Client: My target is a bacterial DUF4258 domain-containing protein: MDEYEFKIHSFDLLEERKIPKEWIFNTLNLPDKIEYNDDNTVHYIKTILEFGNRYLRVVVNPATKPKKIITFFFDRRIKEI

The starting antibody Fv, with heavy (HC) and light (LC) chains each numbered sequentially, is: VH: QVQLQQSGAELMKPGASVKISCKATGYTLADSNIEWVKQRPGHGLEWIGEILPYSSLTHYNEKFKGKATFTADKSSNTAYMQLSSLTSEDSAVYYCARENMEDYSFFLYWGQGTSVTVSS VL: DIKMTQSPSSMYASLGERVTITCKASQDVKNELNWFQQKPGKSPKTLIYRADKLKDGVPSRFSGSGSGQDYSLTISSLEYEDMGIYYCLQYDHTQDTFGSGTKLEIK

Modelled complex:
Amino acid sequence: MDEYEFKIHSFDLLEERKIPKEWIFNTLNLPDKIEYNDDNTVHYIKTILEFGNRYLRVVVNPATKPKKIITFFFDRRIKEI
Amino acid sequence: QVQLQQSGAELMKPGASVKISCKATGYTLADSNIEWVKQRPGHGLEWIGEILPYSSLTHYNEKFKGKATFTADKSSNTAYMQLSSLTSEDSAVYYCARENMEDYSFFLYWGQGTSVTVSS
Amino acid sequence: DIKMTQSPSSMYASLGERVTITCKASQDVKNELNWFQQKPGKSPKTLIYRADKLKDGVPSRFSGSGSGQDYSLTISSLEYEDMGIYYCLQYDHTQDTFGSGTKLEIK
Repeated sequence: MDEYEFKIHSFDLLEERKIPKEWIFNTLNLPDKIEYNDDNTVHYIKTILEFGNRYLRVVVNPATKPKKIITFFFDRRIKEI
Repeated sequence: QVQLQQSGAELMKPGASVKISCKATGYTLADSNIEWVKQRPGHGLEWIGEILPYSSLTHYNEKFKGKATFTADKSSNTAYMQLSSLTSEDSAVYYCARENMEDYSFFLYWGQGTSVTVSS
Repeated sequence: DIKMTQSPSSMYASLGERVTITCKASQDVKNELNWFQQKPGKSPKTLIYRADKLKDGVPSRFSGSGSGQDYSLTISSLEYEDMGIYYCLQYDHTQDTFGSGTKLEIK
């Protein structure tokens, strides 16, 4: 059972991007794809059916407890998983 | 209001490298894609690629792989593009641009441009 | 890559005239297309985003239309300040592609 918290900057992004927290946590808990980056971040990717089948990428620093949500955005460079 | 301020004009010798900065100032959009665009005299606009500062992701137009390298300093809200092994074909105005993520629109905010001139 | 064919490459028009500039994509770009104006010596300025959405602060005489592969920018009544070069950009695919530009000059 993983616990996540928003980095202060990424908490402000929720309002700016109008992304429901539900979509972020669904992506973290039930990702369609997980990528492990060389910078020691973990990227969780999920297709969001409610938003035109766009791909939400949630970027996490796993090195702390709770894990830190660094950023999240719809990645237009992903066309198929 | 978001403004993108780029570093000043550069006069460079062939074979050198140059680093162009793009600093965002004003409100909002601290974590946004930074797009890079080239404009040669008599040529249109050409997409070079993008950097996503908080995710460490970069995407390059295939034509610019090996030529352009993107970096960012998250604490100063500044993106950089380095051009290596300069030739006369690299003489251009280079723009940065940012998106507005509220409606997932891209290229909404443009920097003023940085002129790079490579002397022969 | 998606090829963007922009027409015309240049044109002359009179004040008050209705002006239309077109972009044709080689594939459906699903309205992921912007229009920009570039005045001499200036950076590009976004006019229209997502095919038909007017950016805040842009005069209402500008409009965008189209879908699929075919897109248009219209200036309903040309004004002197509208002189410049106009570009389209698609951002639906793995590579972003600009149109070649349309130079608009006032008679």

How does it sit?

Consultant: Every structure and binding change here is a computational prediction, not an observation. HC Glu35, HC Glu50 and LC Asp96 form salt bridges with the target's loop residues Arg76 and Arg77. HC CDR2 lies across strands bearing the target's His43, Thr71 and Phe73, while HC CDR1 and CDR3 reach its helix around Arg17.

Client: Does LC Y91L push affinity up or down?

Consultant: Up, by prediction. In LC CDR3, Tyr91 only grazes the target's Arg76, whereas leucine packs against it and gains a backbone hydrogen bond. The smaller side chain probably lets the arginine settle closer. This becomes the working design.

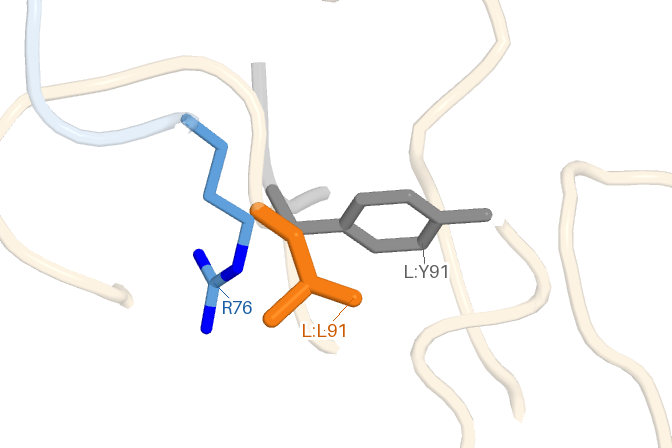
LC Y91L beside target Arg76, with the old side chain gray, the new one orange and target residues blue. Only one of the repeated predictions is pictured each time, with dashes for its possible hydrogen bonds; the text counts only contacts that most of the models share.

Client: How would HC Y104I fare against that?

Consultant: Likely worse. Tyr104 in HC CDR3 rests on the target's Phe51 and Phe74, and with isoleucine there is no reliable pose. A short, branched side chain may be a poor substitute for a ring there.

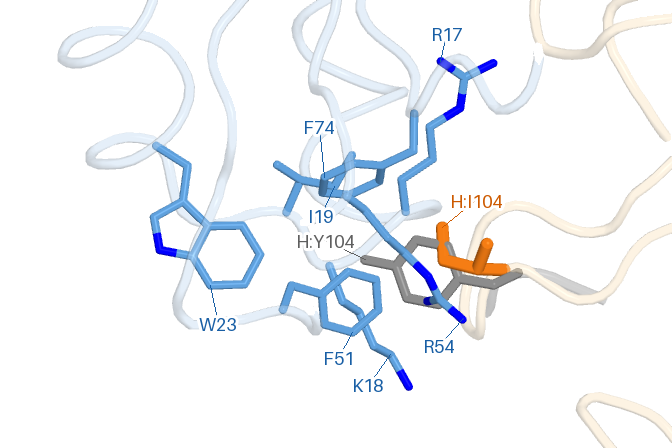
HC Y104I with target residues including Phe51 and Phe74.

Client: Do HC D31E, HC Y54I and LC D96E together leave binding unchanged?

Consultant: No, predicted binding falls sharply, with no dependable pose. In the working design, HC Asp31 touches the target's Leu13, HC Tyr54 covers its His9, Ile70 and Thr71, and LC Asp96 pairs with Arg76 and Arg77. Longer acids or the missing ring could each be responsible.

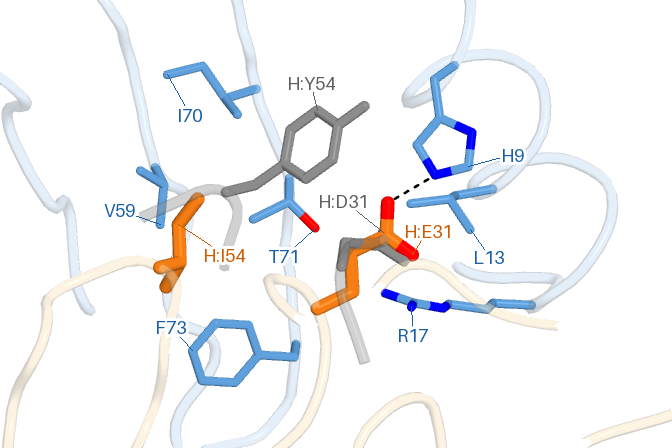
HC Y54I and D31E near target His9, Leu13, Ile70 and Thr71.

Client: Would HC E35Q with LC Q95D and D96E be a gain or a loss?

Consultant: A large predicted loss, again without a trustworthy pose. HC Glu35 and LC Asp96 normally pair with the target's Arg77, which LC Gln95 merely brushes. The net charge is the same, so its placement may matter. Both mutants containing D96E fare badly, but neither isolates it.

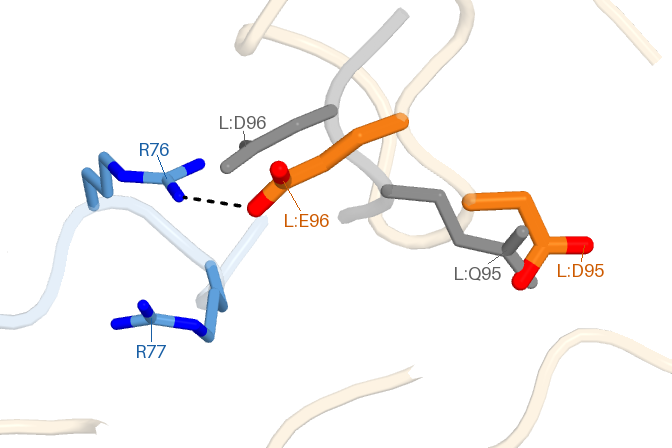
LC D96E and Q95D beside target Arg76 and Arg77.

Client: I'm deciding whether to order HC L57M. Is it better or worse?

Consultant: Neither, it's predicted to be about the same. In HC CDR2, Leu57 leans on the target's Arg57, and flexible methionine also reaches His43 and Phe73. Losses elsewhere, including HC Glu99's salt bridge to target Arg76, may offset that. Leucine stays.

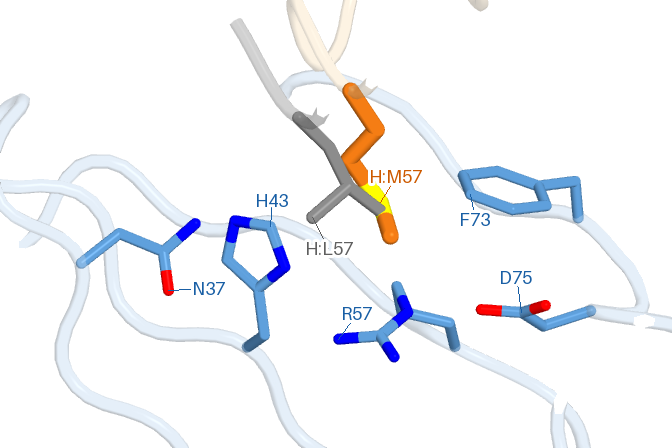
HC L57M among target His43, Arg57 and Phe73.

Client: Is HC L57I with HC E99R and LC T94L an improvement?

Consultant: No, a big step backward in the model, with no credible pose. HC Leu57's packing on target Arg57 and LC Thr94's backbone hydrogen bond to Arg77 are both at stake. I most suspect E99R, which replaces the salt bridge to target Arg76 with a like charge, though it isn't tested alone.

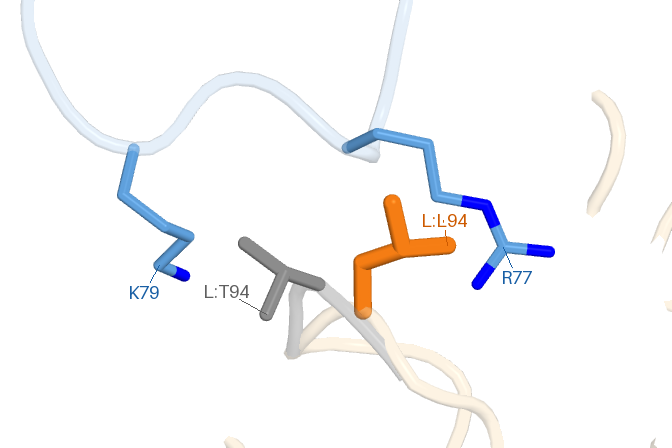
LC T94L, laid onto the earlier design's pose, near target Arg77 and Lys79.

Client: Do HC L29M, S32Y and M101L move affinity up or down?

Consultant: Up, the model says. In HC CDR1, Ser32 has no lasting contact, but tyrosine is long enough to hydrogen-bond to the target's Glu16. HC Leu101 keeps methionine's packing on target Arg17 and Phe73, and HC position 29 stays off the interface. Tyr32 is a plausible but unproven cause, and all three mutations join the working design.

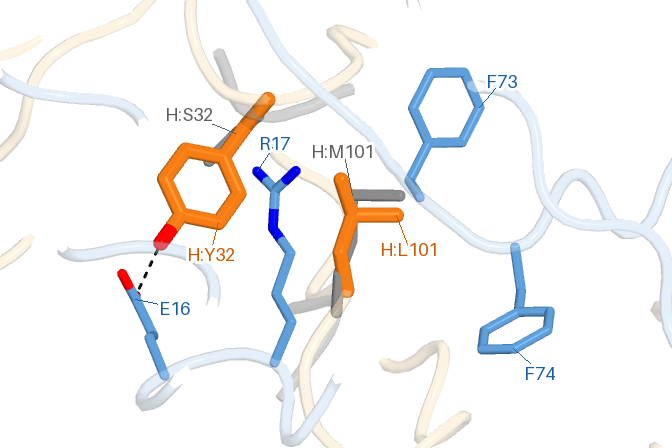
HC M101L and S32Y with target Glu16, Arg17 and Phe73.

Client: Were it to carry HC D103G, how would it fare?

Consultant: Likely worse. Asp103 in HC CDR3 skims the target's Arg17, and glycine makes only glancing contacts too. Its neighbors HC Leu101 and Tyr104 lose target Phe73 and Phe74, respectively, perhaps because glycine loosens the loop.

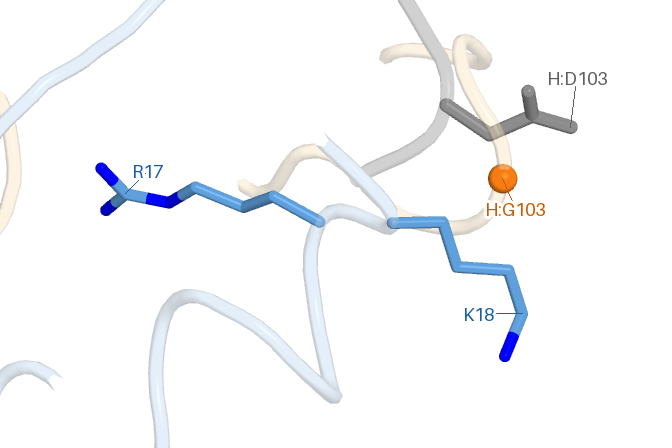
HC D103G near target Arg17 and Lys18.

Client: Is binding unchanged with HC Y32D, Y54F and L101V?

Consultant: No, it's expected to drop. HC Asp32 trades the hydrogen bond to target Glu16 for a salt bridge to Arg17. HC Phe54 touches target His9 instead of Ile70, and the shorter HC Val101 loses Phe73. The new charge pair apparently doesn't make up for the rest.

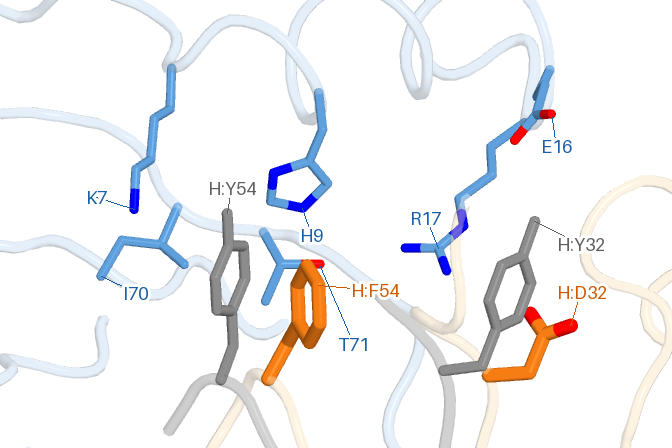
HC Y54F and Y32D with target His9, Glu16, Arg17 and Ile70.

Client: Are HC T28I, S56G and D103G a gain or a loss?

Consultant: A computed loss. HC Ile28 finds the target's His9, where threonine had no stable contact, but HC Gly56 gives up serine's backbone hydrogen bond to Asp39. HC Gly103 only skims target Arg17, and HC Tyr104 again leaves Phe74, echoing D103G alone.

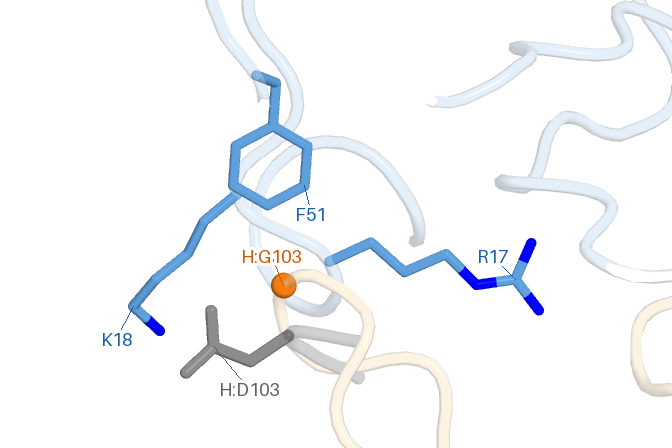
HC D103G with target Arg17, Lys18 and Phe51.

Client: If I order LC L91F, should I expect better or worse binding?

Consultant: Worse, by prediction. Phenylalanine still packs against the target's Arg76 but loses leucine's backbone hydrogen bond. Tyrosine also trails leucine, so a ring may be too bulky here.

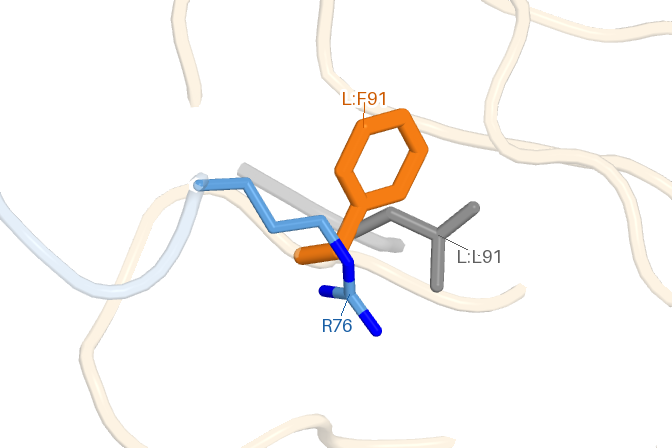
LC L91F beside target Arg76.

Client: Would HC D31I, Y54Q and L101K improve on the working design?

Consultant: No, they are predicted to be far worse, and no pose is convincing. HC Asp31 normally contacts the target's Leu13 and Arg17, and HC Tyr54 covers Ile70 and Thr71. Lysine would put a positive charge where HC Leu101 meets target Arg17 and Phe73. Repulsion and lost packing are both plausible.

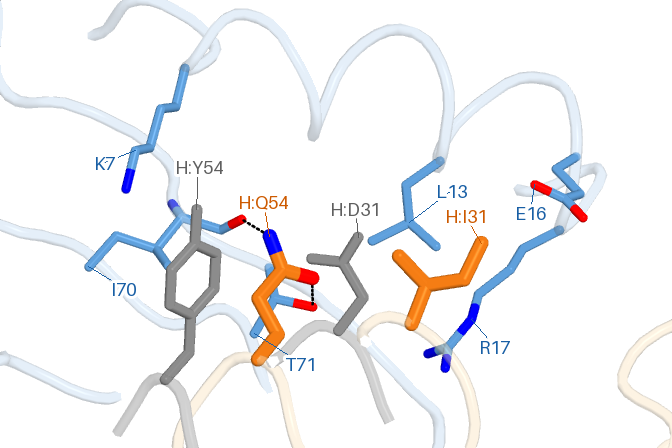
HC Y54Q and D31I near target Leu13, Arg17, Ile70 and Thr71.

Client: Which way do HC L52F, S56G and D103G push affinity?

Consultant: Up, in the model. In HC CDR2, Leu52 reaches only the target's Phe73, while phenylalanine spreads over Val59, Thr71 and Phe73. HC Gly56 lets go of target Asp39, and HC Gly103 now hydrogen-bonds to Glu16, backbone to backbone. The same glycines lose ground alongside T28I, which points to Phe52, though the mutations may cooperate. All three carry forward.

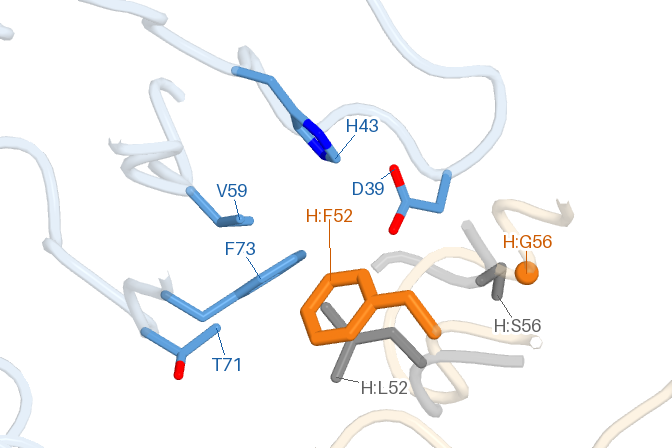
HC L52F and S56G with target Asp39, Val59, Thr71 and Phe73.

Client: How would HC D31E and G103L with LC E32F compare?

Consultant: Likely much worse. HC Glu31 loses aspartate's hydrogen bond to target His9 and its contact with Leu13. HC Leu103 swaps the backbone bond to target Glu16 for packing on Phe51 and Phe74. In LC CDR1, Phe32 touches target Phe51 and Arg54 but forfeits glutamate's salt bridge to Arg54. The added hydrophobic contact seems a poor exchange for those polar bonds.

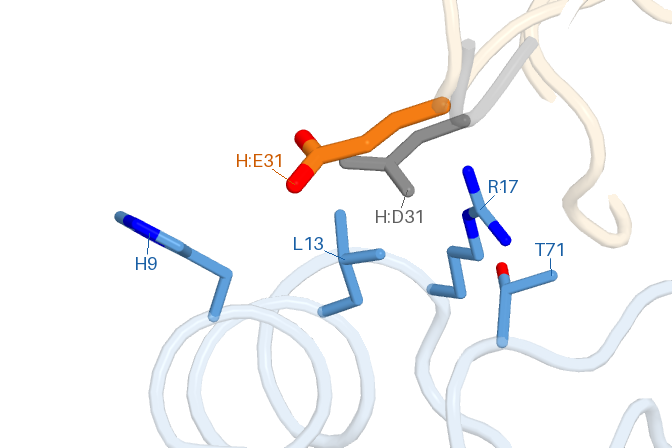
HC D31E near target His9, Leu13 and Arg17.

Client: Does HC S55A leave binding as it is?

Consultant: No, predicted binding rises. Ser55 in HC CDR2 hydrogen-bonds to the target's Asn37, Asp39, Thr41 and His43. Alanine makes a backbone bond to His43 and packs on Phe73. The pose shifts, bringing HC Tyr54 onto target Lys7 and Thr71 and HC Gly56's backbone to Asn37. Better seating may outweigh the lost hydroxyl, and Ala55 enters the working design.

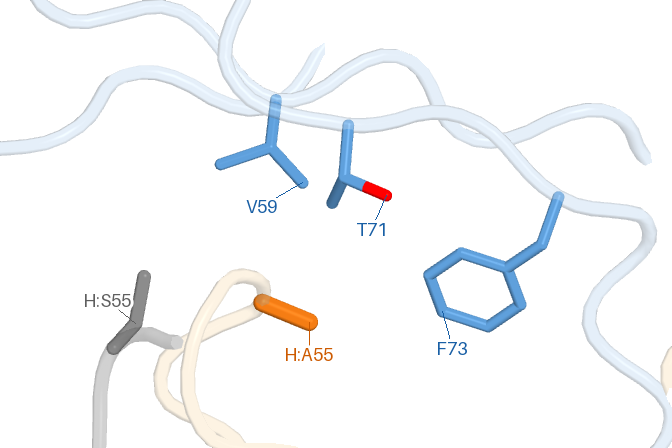
HC S55A, with the old binder laid onto the new pose, near target Val59, Thr71 and Phe73.

Client: Is LC D96N a gain or a loss?

Consultant: A heavy predicted loss, leaving no reliable pose. Asp96 in LC CDR3 forms salt bridges with the target's Arg76 and Arg77. Asparagine has nearly the same shape but is neutral, which strongly suggests that the charge matters.

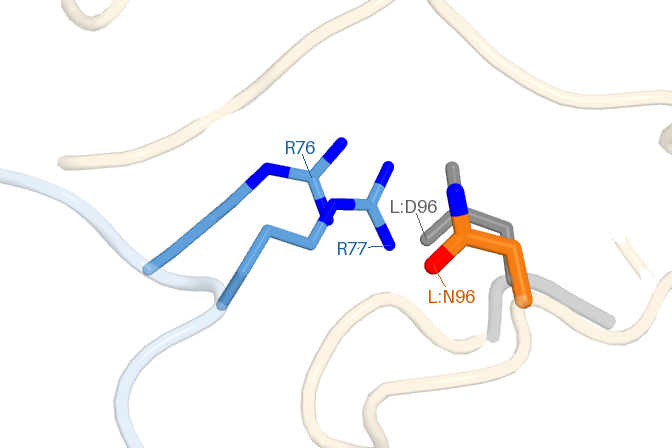
LC D96N, laid onto the earlier design's pose, beside target Arg76 and Arg77.

Client: Before I order HC A55P, is it better or worse?

Consultant: Far worse, by prediction. Proline touches the target's His43 but loses alanine's backbone hydrogen bond to it and the packing on Phe73. HC Phe52 and Tyr54 also slip off target Thr71. Proline's rigid ring and missing backbone NH probably disturb the loop.

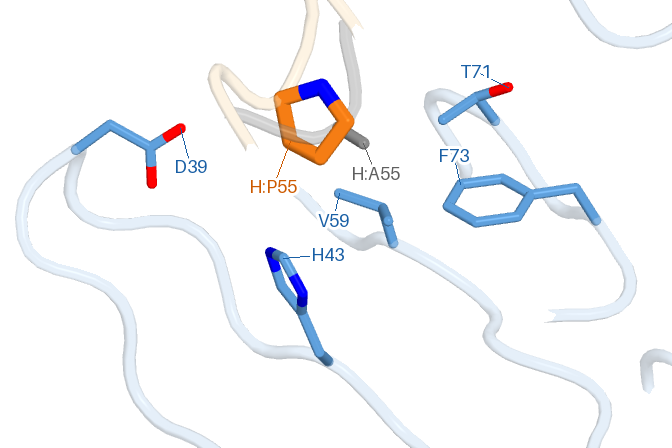
HC A55P with target His43, Thr71 and Phe73.

Client: Which design comes out best overall?

Consultant: The one with LC Y91L and HC L29M, S32Y, L52F, S55A, S56G, M101L and D103G. It is predicted to bind far better than the start, with a confidently modelled interface: VH: QVQLQQSGAELMKPGASVKISCKATGYTMADYNIEWVKQRPGHGLEWIGEIFPYAGLTHYNEKFKGKATFTADKSSNTAYMQLSSLTSEDSAVYYCARENLEGYSFFLYWGQGTSVTVSS VL: DIKMTQSPSSMYASLGERVTITCKASQDVKNELNWFQQKPGKSPKTLIYRADKLKDGVPSRFSGSGSGQDYSLTISSLEYEDMGIYYCLQLDHTQDTFGSGTKLEIK

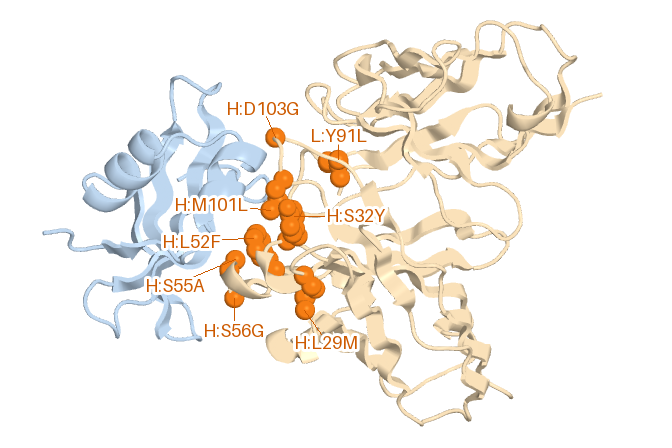
The whole final complex, with the target pale blue, the binder pale orange and side chains that differ from the start as orange spheres.

Client: So what does this target want from a binder?

Consultant: The predictions favor acids around its Arg76 and Arg77: HC Glu35, Glu50 and Glu99 and, most clearly, LC Asp96. Beside Arg76, they prefer leucine to a ring at LC 91.

Over the target's strands bearing Thr71 and Phe73, they favor aromatics at HC 52 and 54 and a small alanine at HC 55, with leucine or methionine at HC 57. Along its helix, the best design has HC Asp31 at Leu13, HC Tyr32 at Glu16 and HC Leu101 at Arg17, though these preferences come from combined mutations. Tyrosine is preferred to isoleucine at HC 104.

They argue against neutralizing LC Asp96, against proline at HC 55 and, less directly, against positive charges facing the target's arginines. Glycine at HC 103 helps or hurts depending on what accompanies it, or is simply tolerated beside a stronger mutation, so it is not favored on its own.